# Side-chain swaps in a minibinder against a Leptospira PF06252 protein

A phenylalanine stood out from a helix of the target, a PF06252 family protein from Leptospira, with leucines beside it and charged residues around the edge of the site. The starting design, a 64-residue minibinder, met this surface with three helices. Every structure and every effect on binding described here was computed, and none was measured.

Target sequence: MSSLSQVWTLKSKAGISEENFRILIESVSKQQSSKKLSKVQLEKLAQAIYELHPELKKKKNGHRTPNKYKSIPKNVSNLTSILTPDQNELIKNLVTALNLSGNYENLSTDSLPVRMFSKSLKELSRHEAQSVTEALKGMLIRENQEQFDKLLKSGFSRTESIFKTLRLILVKGMGV

Starting binder sequence: SFAFLRILASPDPAQRRRRRRLERFIQRSSDELAARAAGGGLSREERNRLLTAFFREIEEFASQ

In silico complex, binder last:
């Protein structure tokens, strides 16, 4: 069986939505879909799923076929259901930036956690917090779509464009 | 409860010098971090770590 079959099995077992799966795919590639993922990218994706959903980790002997990446990282540093303090802080700051944009009156730090996962912010796992973070970045981009697109067309990377867009939001009421 | 929010959102004219200094810091910080990101090849975790650092530096500056 190829690594593709393993990844689909993990997606199904973890209950990962198609949207969240695309986020995971982006974490190991430049693509937003599973189309044309290389063997190495598929293996990294499976590893990422295991790191975010350690409950899917079978007994050591649950996977019998030899594979190139026989050691699954034991990095469960996210301690199952608890997001890190850094993730908590970033989510709060992104919500603050969105509210400063003036297009949201009272976006709560719990708004997306509740909508996406039926949890409060502090109940999120590290994987869930990553998903909320990317959703908030997407909202930030959409509120500033024209400027963001101009930055990309000018040759800035996606991450550069996010930083420059944040600058615009944080200071736009004071000088454009 | 962020200090940078209190300064950036304040209509108080007495805060104008403080607000302008914070704005210049934000502009410099965003440009520096954007330049660090320009090389490409950053993982999602590395990109989010840079964003965390950005907001943390802004809050530290605002709290002085």
């Amino acid at each position: 069986m190829s690594s593709l079959s393993q990844v689909w099995t993990l997606k199904s077992k973890a209950g990962i939505s198609e949207e969240n799966f695309r986020i995971l795919i982006e974490s190991v590639s430049k693509q937003q879909s599973s189309k044309k993922l290389s063997k190495v990218q598929l293996e990294k994706l499976a590893q990422a799923i295991y790191e975010l959903h350690p409950e899917l980790k079978k007994k050591k002997n649950g996977h019998r076929t030899p594979n190139k990446y026989k050691s699954i990282p034991k990095n469960v540093s996210n301690l199952t259901s608890i997001l890190t303090p850094d993730q908590n802080e970033l989510i709060k700051n992104l919500v603050t930036a969105l509210n400063l944009s003036g297009n949201y009156e009272n976006l709560s730090t719990d708004s997306l956690p509740v909508r996406m996962f039926s949890k409060s912010l502090k109940e999120l796992s590290r994987h869930e917090a990553q998903s909320v973070t990317e959703a908030l970045k997407g909202m930030l981009i959409r509120e500033n779509q024209e400027q963001f697109d101009k930055l990309l067309k000018s040759g800035f990377s996606r991450t550069e464009s996010i930083f420059k867009t944040l600058r615009l939001i944080l200071v736009k009421g004071m000088g454009v | 409860s962020f200090a940078f929010l209190r300064i950036l959102a304040s209509p108080d004219p007495a805060q104008r010098r403080r607000r302008r200094r914070l704005e210049r810091f934000i502009q410099r910080s965003s440009d520096e971090l954007a330049a660090r990101a320009a090389g490409g090849g950053l993982s999602r975790e590395e990109r989010n770590r840079l964003l965390t650092a950005f907001f943390r530096e802004i809050e530290e500056f605002a709290s002085q």

## 1. R44L

The binder's R44, on helix 3, formed a salt bridge with target E134. The R44L variant's predicted grip on the target was tighter than before, and it became the running best. L44 lay against target E51 and E134, while binder R47 gained a salt bridge to E51. The leucine's packing and the new ion pair may together have outweighed the lost bridge.

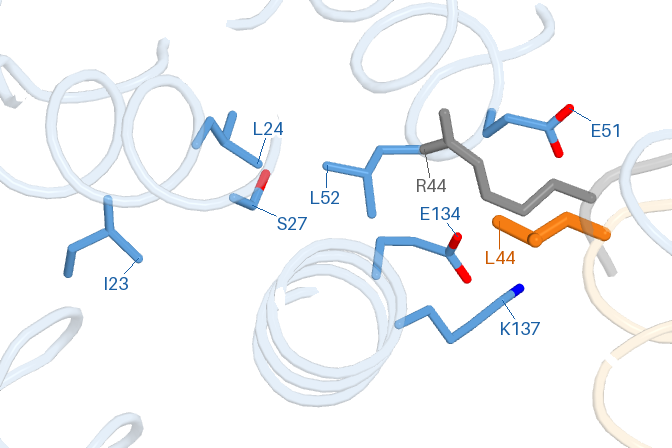
R44L near target E51, E134 and K137, with the old side chain gray, the new one orange and target residues blue. Dashes in these pictures mark polar contacts in a single prediction; the description keeps to bonds found in a majority of the models.

## 2. F2Y

F2, in the binder's opening loop, rested on target N93. The F2Y swap was expected to leave the binder about as able to bind, and was not kept. The tyrosine hydrogen-bonded to N93, but binder L8 lost touch with target L170, possibly an even trade.

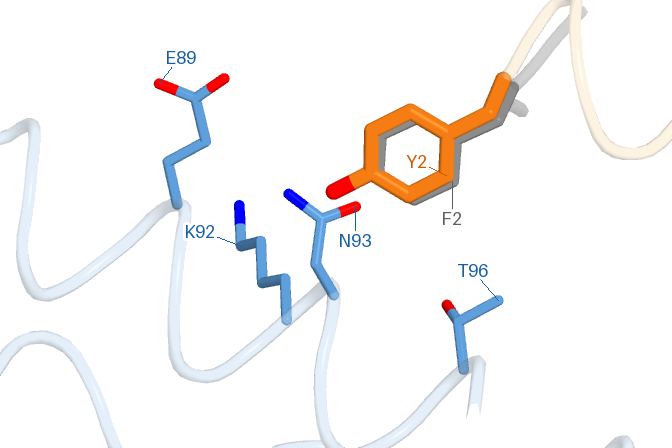
F2Y beside target E89, K92, N93 and T96.

## 3. N48Y+F55N

On binder helix 3, N48 touched target L90 and hydrogen-bonded to E134 and K137, while F55 lay against target L90, N93 and L166. Computed binding after N48Y+F55N was far weaker, and both swaps were dropped. The variant could not be placed reliably on the target. Losing hydrogen bonds and a large hydrophobic side chain together was a plausible cause, though this variant could not separate the effects.

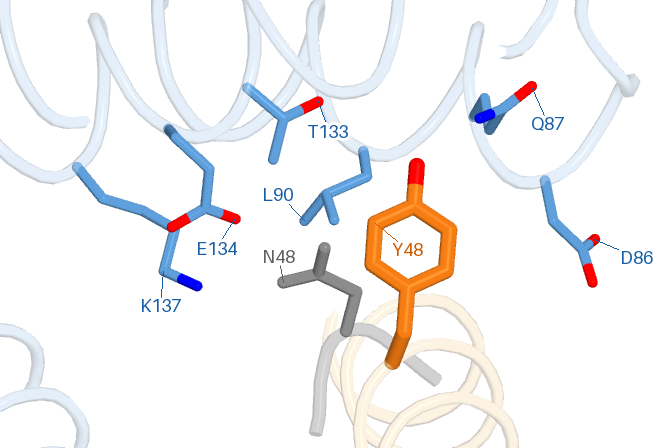
N48Y, with the variant superimposed on the earlier design's pose, among target L90, T133, E134 and K137.

## 4. I58V

I58, on binder helix 3, only grazed target L170. As modelled, the I58V variant probably bound less strongly, so isoleucine stayed. Valine, a carbon shorter, kept no consistent contact with the target. So faint a contact hardly explained the loss, and I58 may also have supported the binder's own packing.

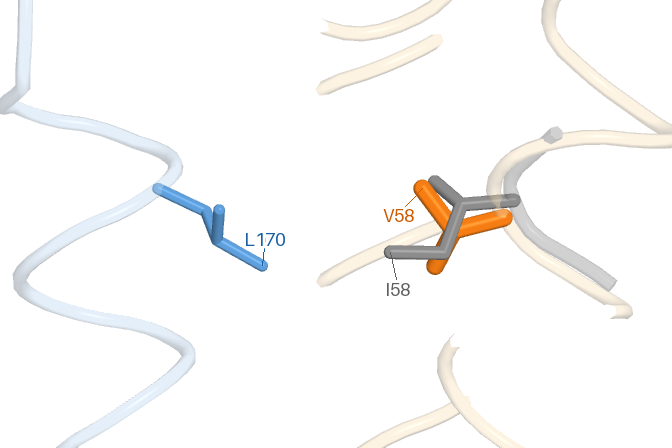
I58V next to target L170.

## 5. L44T+R56V

On binder helix 3, L44 touched target E51 and E134, and R56 formed salt bridges with target D86 and E89. Modelled in complex with the target, the L44T+R56V variant seemed a far weaker binder and was set aside.

T44 only brushed target Q130 and E134, and V56 found no lasting partner. The binder shifted, its L5 leaving target T96 and its R47 losing the bridge to target E51. Shortening side chains toward both ends of the helix may have unseated it, but neither swap was tested alone.

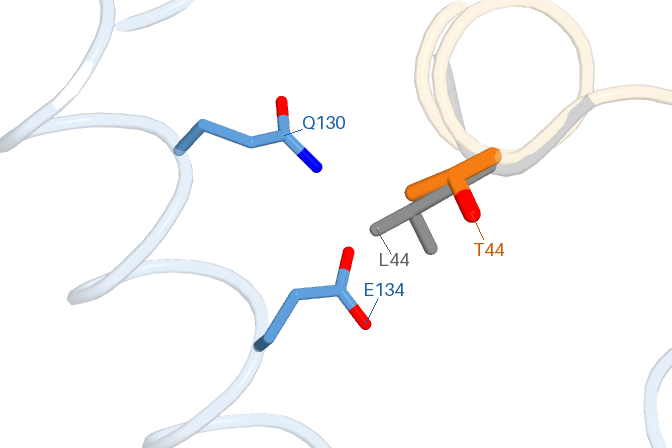
L44T near target Q130 and E134, with the old binder superimposed on the new pose.

## 6. L8M

L8, on binder helix 1, sat against target L170 and M174. The L8M variant's predicted grip was hardly tighter or looser than before, and leucine was retained. Methionine touched target G173 and M174, binder F4 picked up target L170, and binder F2 let go of target N93. The flexible chain seemed to redistribute the packing without improving it.

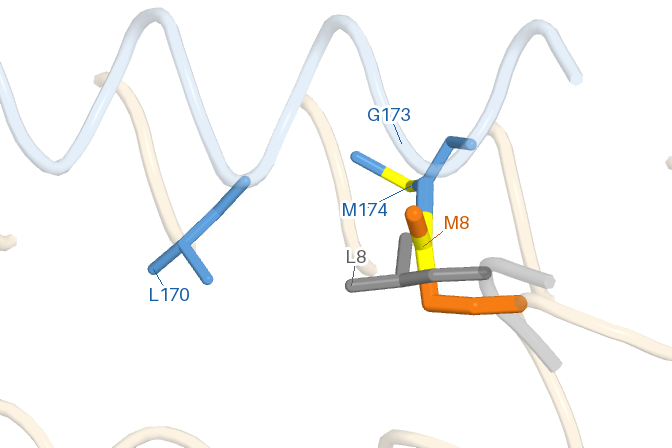
L8M with target L170, G173 and M174.

## 7. I26Y+R47K

I26, on binder helix 2, lay against target R167 and L170. Binder R47 paired with target E51, and both touched and hydrogen-bonded to target T159. I26Y+R47K was predicted to leave the binder far less able to bind, and was discarded. No dependable arrangement of the complex emerged. Tyrosine may have crowded the interface, or lysine may have failed to reproduce arginine's polar contacts; the cause stayed unresolved.

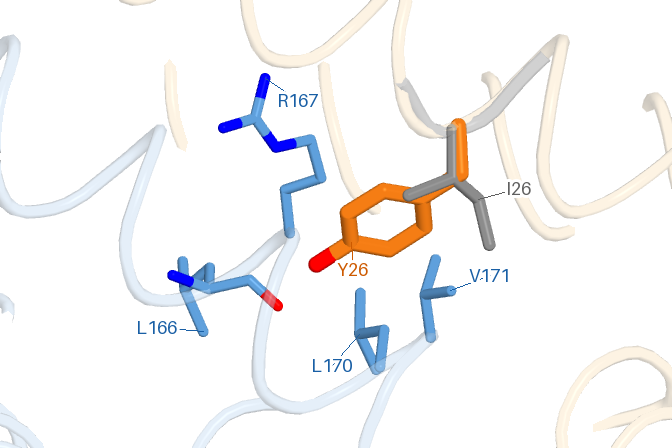
I26Y, with the variant overlaid on the earlier design's pose, beside target L166, R167, L170 and V171.

## 8. L8Y

Binder L8 still contacted target L170 and M174 in the running best. Modelled binding after L8Y was weaker, and the swap was not adopted. Tyrosine kept only M174, and binder I26 also lost target L170, although binder F55 gained target L94. Methionine had given up L170 too, but there binder F4 had stepped in, so poorer coverage of this hydrophobic residue was a possible explanation.

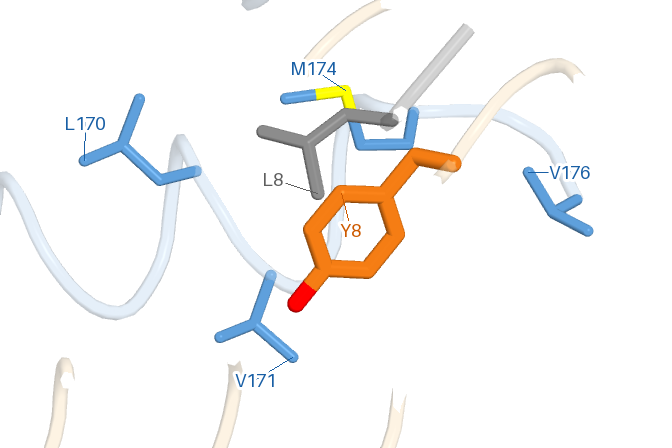
L8Y near target L170, V171, M174 and V176.

## 9. L51Y+R56L

On binder helix 3, L51 nestled among target L90, K137 and F163, and R56 paired with target D86 and E89. By prediction, the L51Y+R56L variant probably bound less strongly, and the running best stood.

Y51 kept the leucine's contacts and reached target I162 and L166, while binder N48 gained a hydrogen bond to target Q130. However, L56 had no stable contact, binder F2 left target N93, and binder R47 lost its polar bonds to target E51 and T159. The lost polar pairings may have outweighed the added packing, though the cost could not be assigned to either swap.

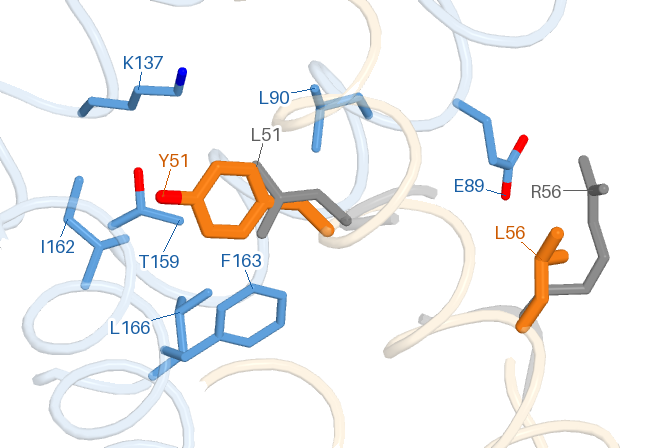
L51Y+R56L among target E89, L90, K137, I162, F163 and L166.

## 10. N48F

Binder N48 leaned on target L90 and hydrogen-bonded to E134 and K137. In the modelled complex, the N48F variant seemed a far weaker binder, so asparagine stayed. The variant had no trustworthy placement on the target. A bulky ring probably could neither fit this polar spot nor replace the amide's hydrogen bonds, which would also fit the result for N48Y+F55N.

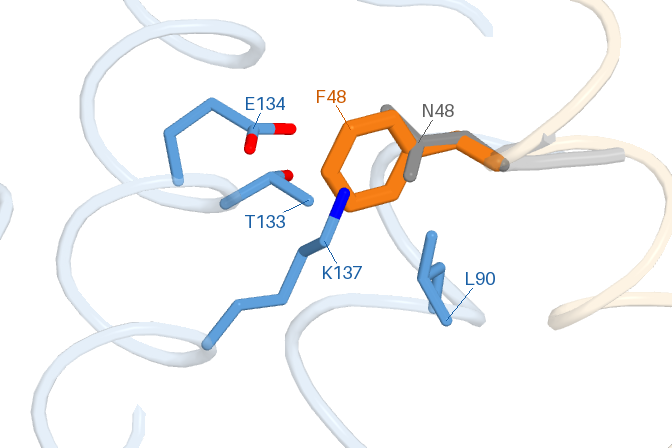
N48F, with the variant overlaid on the earlier design's pose, near target L90, T133, E134 and K137.

## 11. A34Y

A34, on binder helix 2, touched target E160. The A34Y variant's computed grip was looser than before, and it was dropped. Tyrosine spread across target F156, E160 and K164, while binder D31 lost its salt bridge to K164. The ring may have disrupted an ion pair without offering a charge in return.

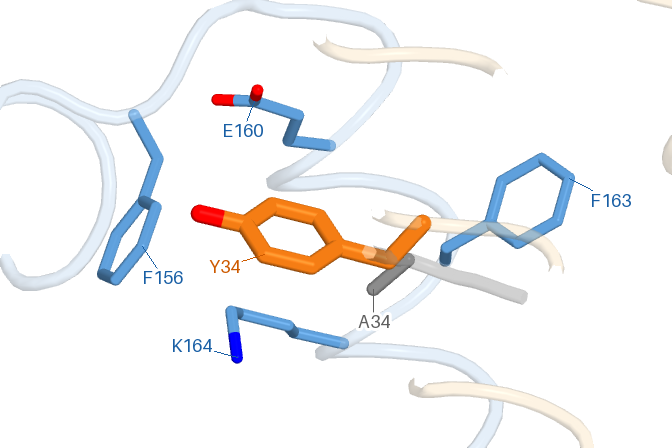
A34Y beside target F156, E160, F163 and K164.

## 12. A38R

A38, in the loop after binder helix 2, also touched target E160. A38R was expected to leave the binder about as able to bind, and was not carried forward. Arginine kept the contact and added a salt bridge to E160. Ion pairs at an interface's edge compete with water, which may be why this one brought no clear gain.

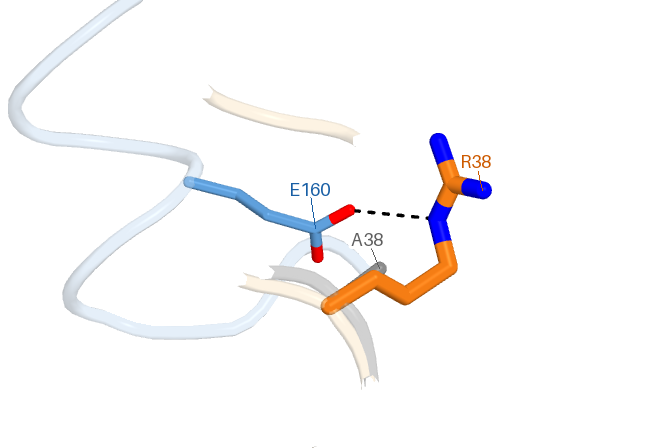
A38R next to target E160.

## 13. T52L

T52, on binder helix 3, contacted target D86. Predicted binding after T52L was stronger, and this variant, which also carried R44L, became the running best. The new leucine reached target D86, E89 and L90. Binder F2 gained target K92, and binder F55 gained target L94 and A97. The longer nonpolar side chain likely filled spare room and settled the binder against this target helix.

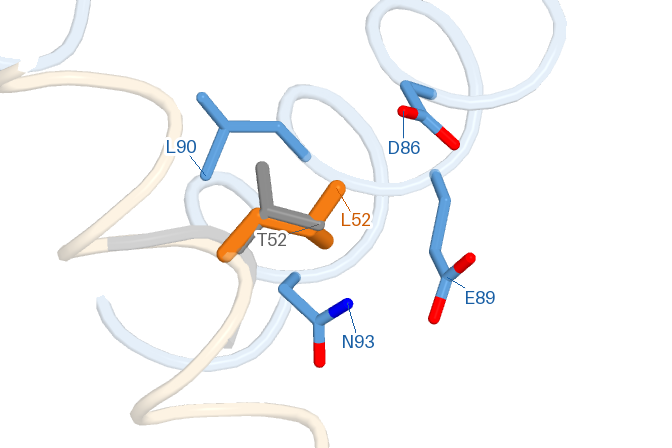
T52L with target D86, E89, L90 and N93.

## 14. A34E

Binder A34 rested against target E160. In the prediction, the A34E variant probably bound about as strongly, and alanine was retained. Glutamate touched target F163 and K164 and formed salt bridges with K164 and R167. Meanwhile binder D31 lost its bridge to K164, and binder I26 lost R167. Unlike tyrosine, glutamate replaced the ion pair it displaced, which may explain the even result.

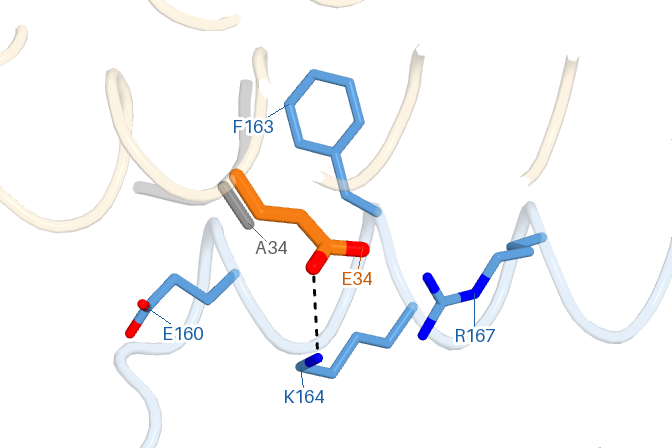
A34E among target E160, F163, K164 and R167.

## 15. F4W

F4, on binder helix 1, lay on target T96. Modelled with the target, the F4W variant seemed a stronger binder, and the swap joined the running best. Tryptophan hydrogen-bonded to target N93 and touched T96, A97 and L170, while binder F55 gave up A97. The indole probably suited this mixed surface because it offered both a broad hydrophobic face and a hydrogen-bond donor.

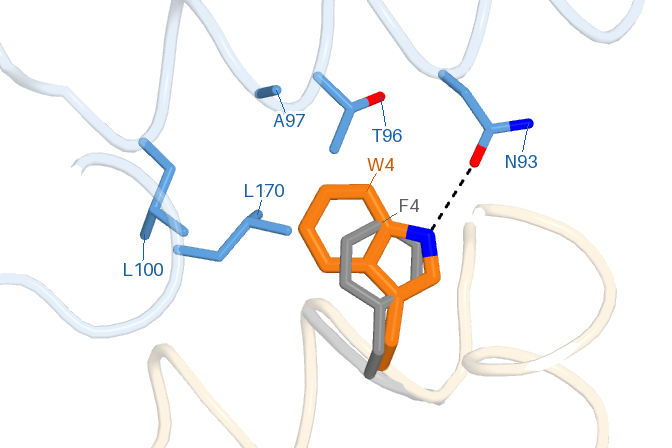
F4W near target N93, T96, A97, L100 and L170.

## 16. L50T

L50, on binder helix 3, sat against target F163. The L50T variant's predicted grip was about the same as before, and the running best was unchanged. Threonine still reached F163, suggesting that this contact did not need leucine's full bulk.

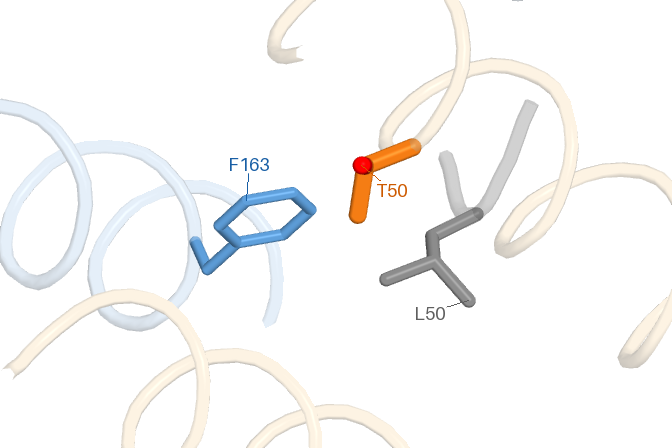
L50T beside target F163.

## 17. L33M+R47E

L33, on binder helix 2, touched target F163, while binder R47 paired with target E51 and lay against T159. L33M+R47E was predicted to leave the binder better able to bind, and both swaps entered the running best.

M33 kept the F163 contact. E47 formed salt bridges with target K137 and R158 and hydrogen-bonded to T159, despite the like charge of target E134 nearby. Binder A37 gained a backbone hydrogen bond to target S157. In exchange, binder D31 lost its bridge to target K164, binder L44 left target E51, and binder L51 left target L90. Pairing with the target's basic residues was a plausible source of the gain, but neither swap was isolated.

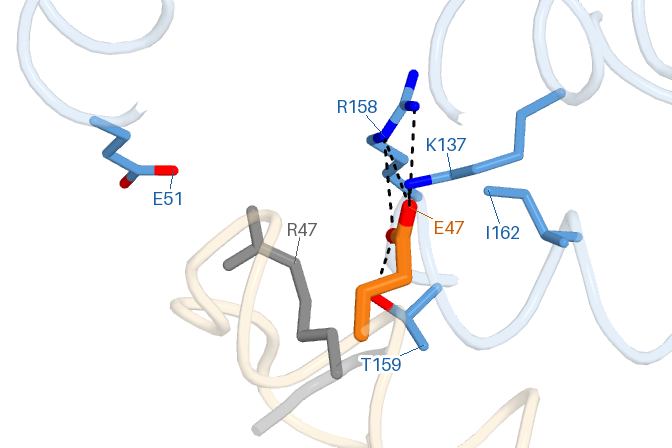
R47E among target E51, K137, R158, T159 and I162.

## 18. E23D

E23, on binder helix 2, touched target V171. Computed binding after E23D was about the same, and glutamate stayed. Aspartate kept both the charge and the contact, so the difference in length seemed to matter little.

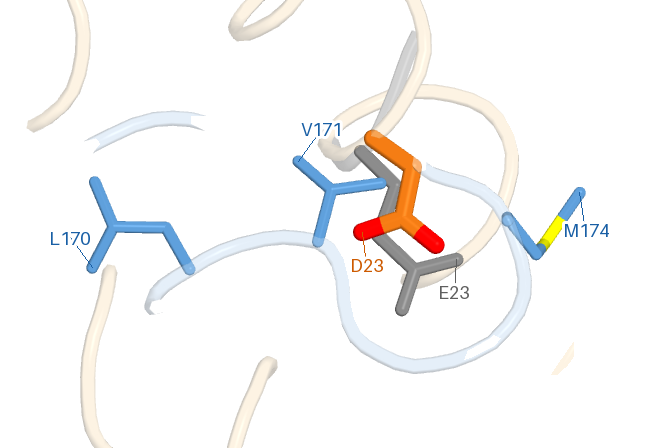
E23D near target L170, V171 and M174.

## The resulting design

The overall best carried F4W+L33M+R44L+R47E+T52L. It was predicted to bind far better than the starting design, with a confidently modelled interface.

Final binder sequence: SFAWLRILASPDPAQRRRRRRLERFIQRSSDEMAARAAGGGLSLEEENRLLLAFFREIEEFASQ

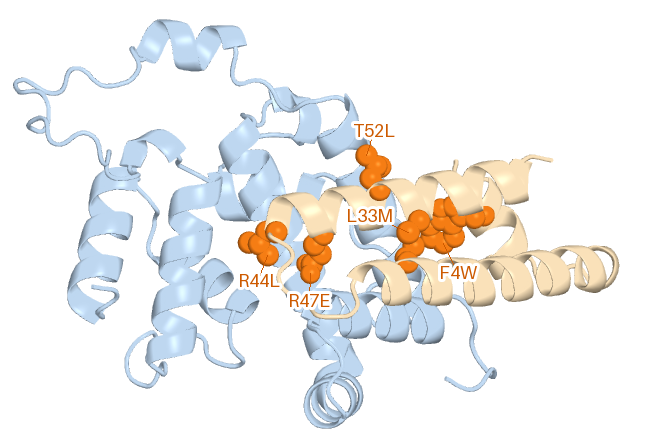
The whole final complex, with the target pale blue, the binder pale orange and the side chains that differ from the start as orange spheres.

## What this target wants from a binder

The predictions favored a hydrophobic centre, with binder M33, L50, L51 and F54 around target F163, and binder W4, L8, I26 and F54 over target L170. Binder L52 and F55 covered the region around target L90. Single swaps supported leucine at binder positions 44 and 52, isoleucine over valine at 58, and tryptophan at 4, where it could both pack and donate a hydrogen bond.

Around that centre, the predictions favored matched polar partners, most clearly the small amide of binder N48 beside target E134 and K137. Binder R56 faced the target's acidic D86 and E89, and binder E47 its basic K137 and R158, although the evidence for both came only from paired swaps. Binder positions 2, 23, 38 and 50 tolerated the alternatives tried.

The predictions argued against aromatic rings at binder positions 8, 34 and especially 48. Less certainly, they argued against tyrosine at 26 or 51 and against giving up F55 or R56. Added contacts alone were a poor guide to predicted binding, since each had to be weighed against the packing and ion pairs lost elsewhere.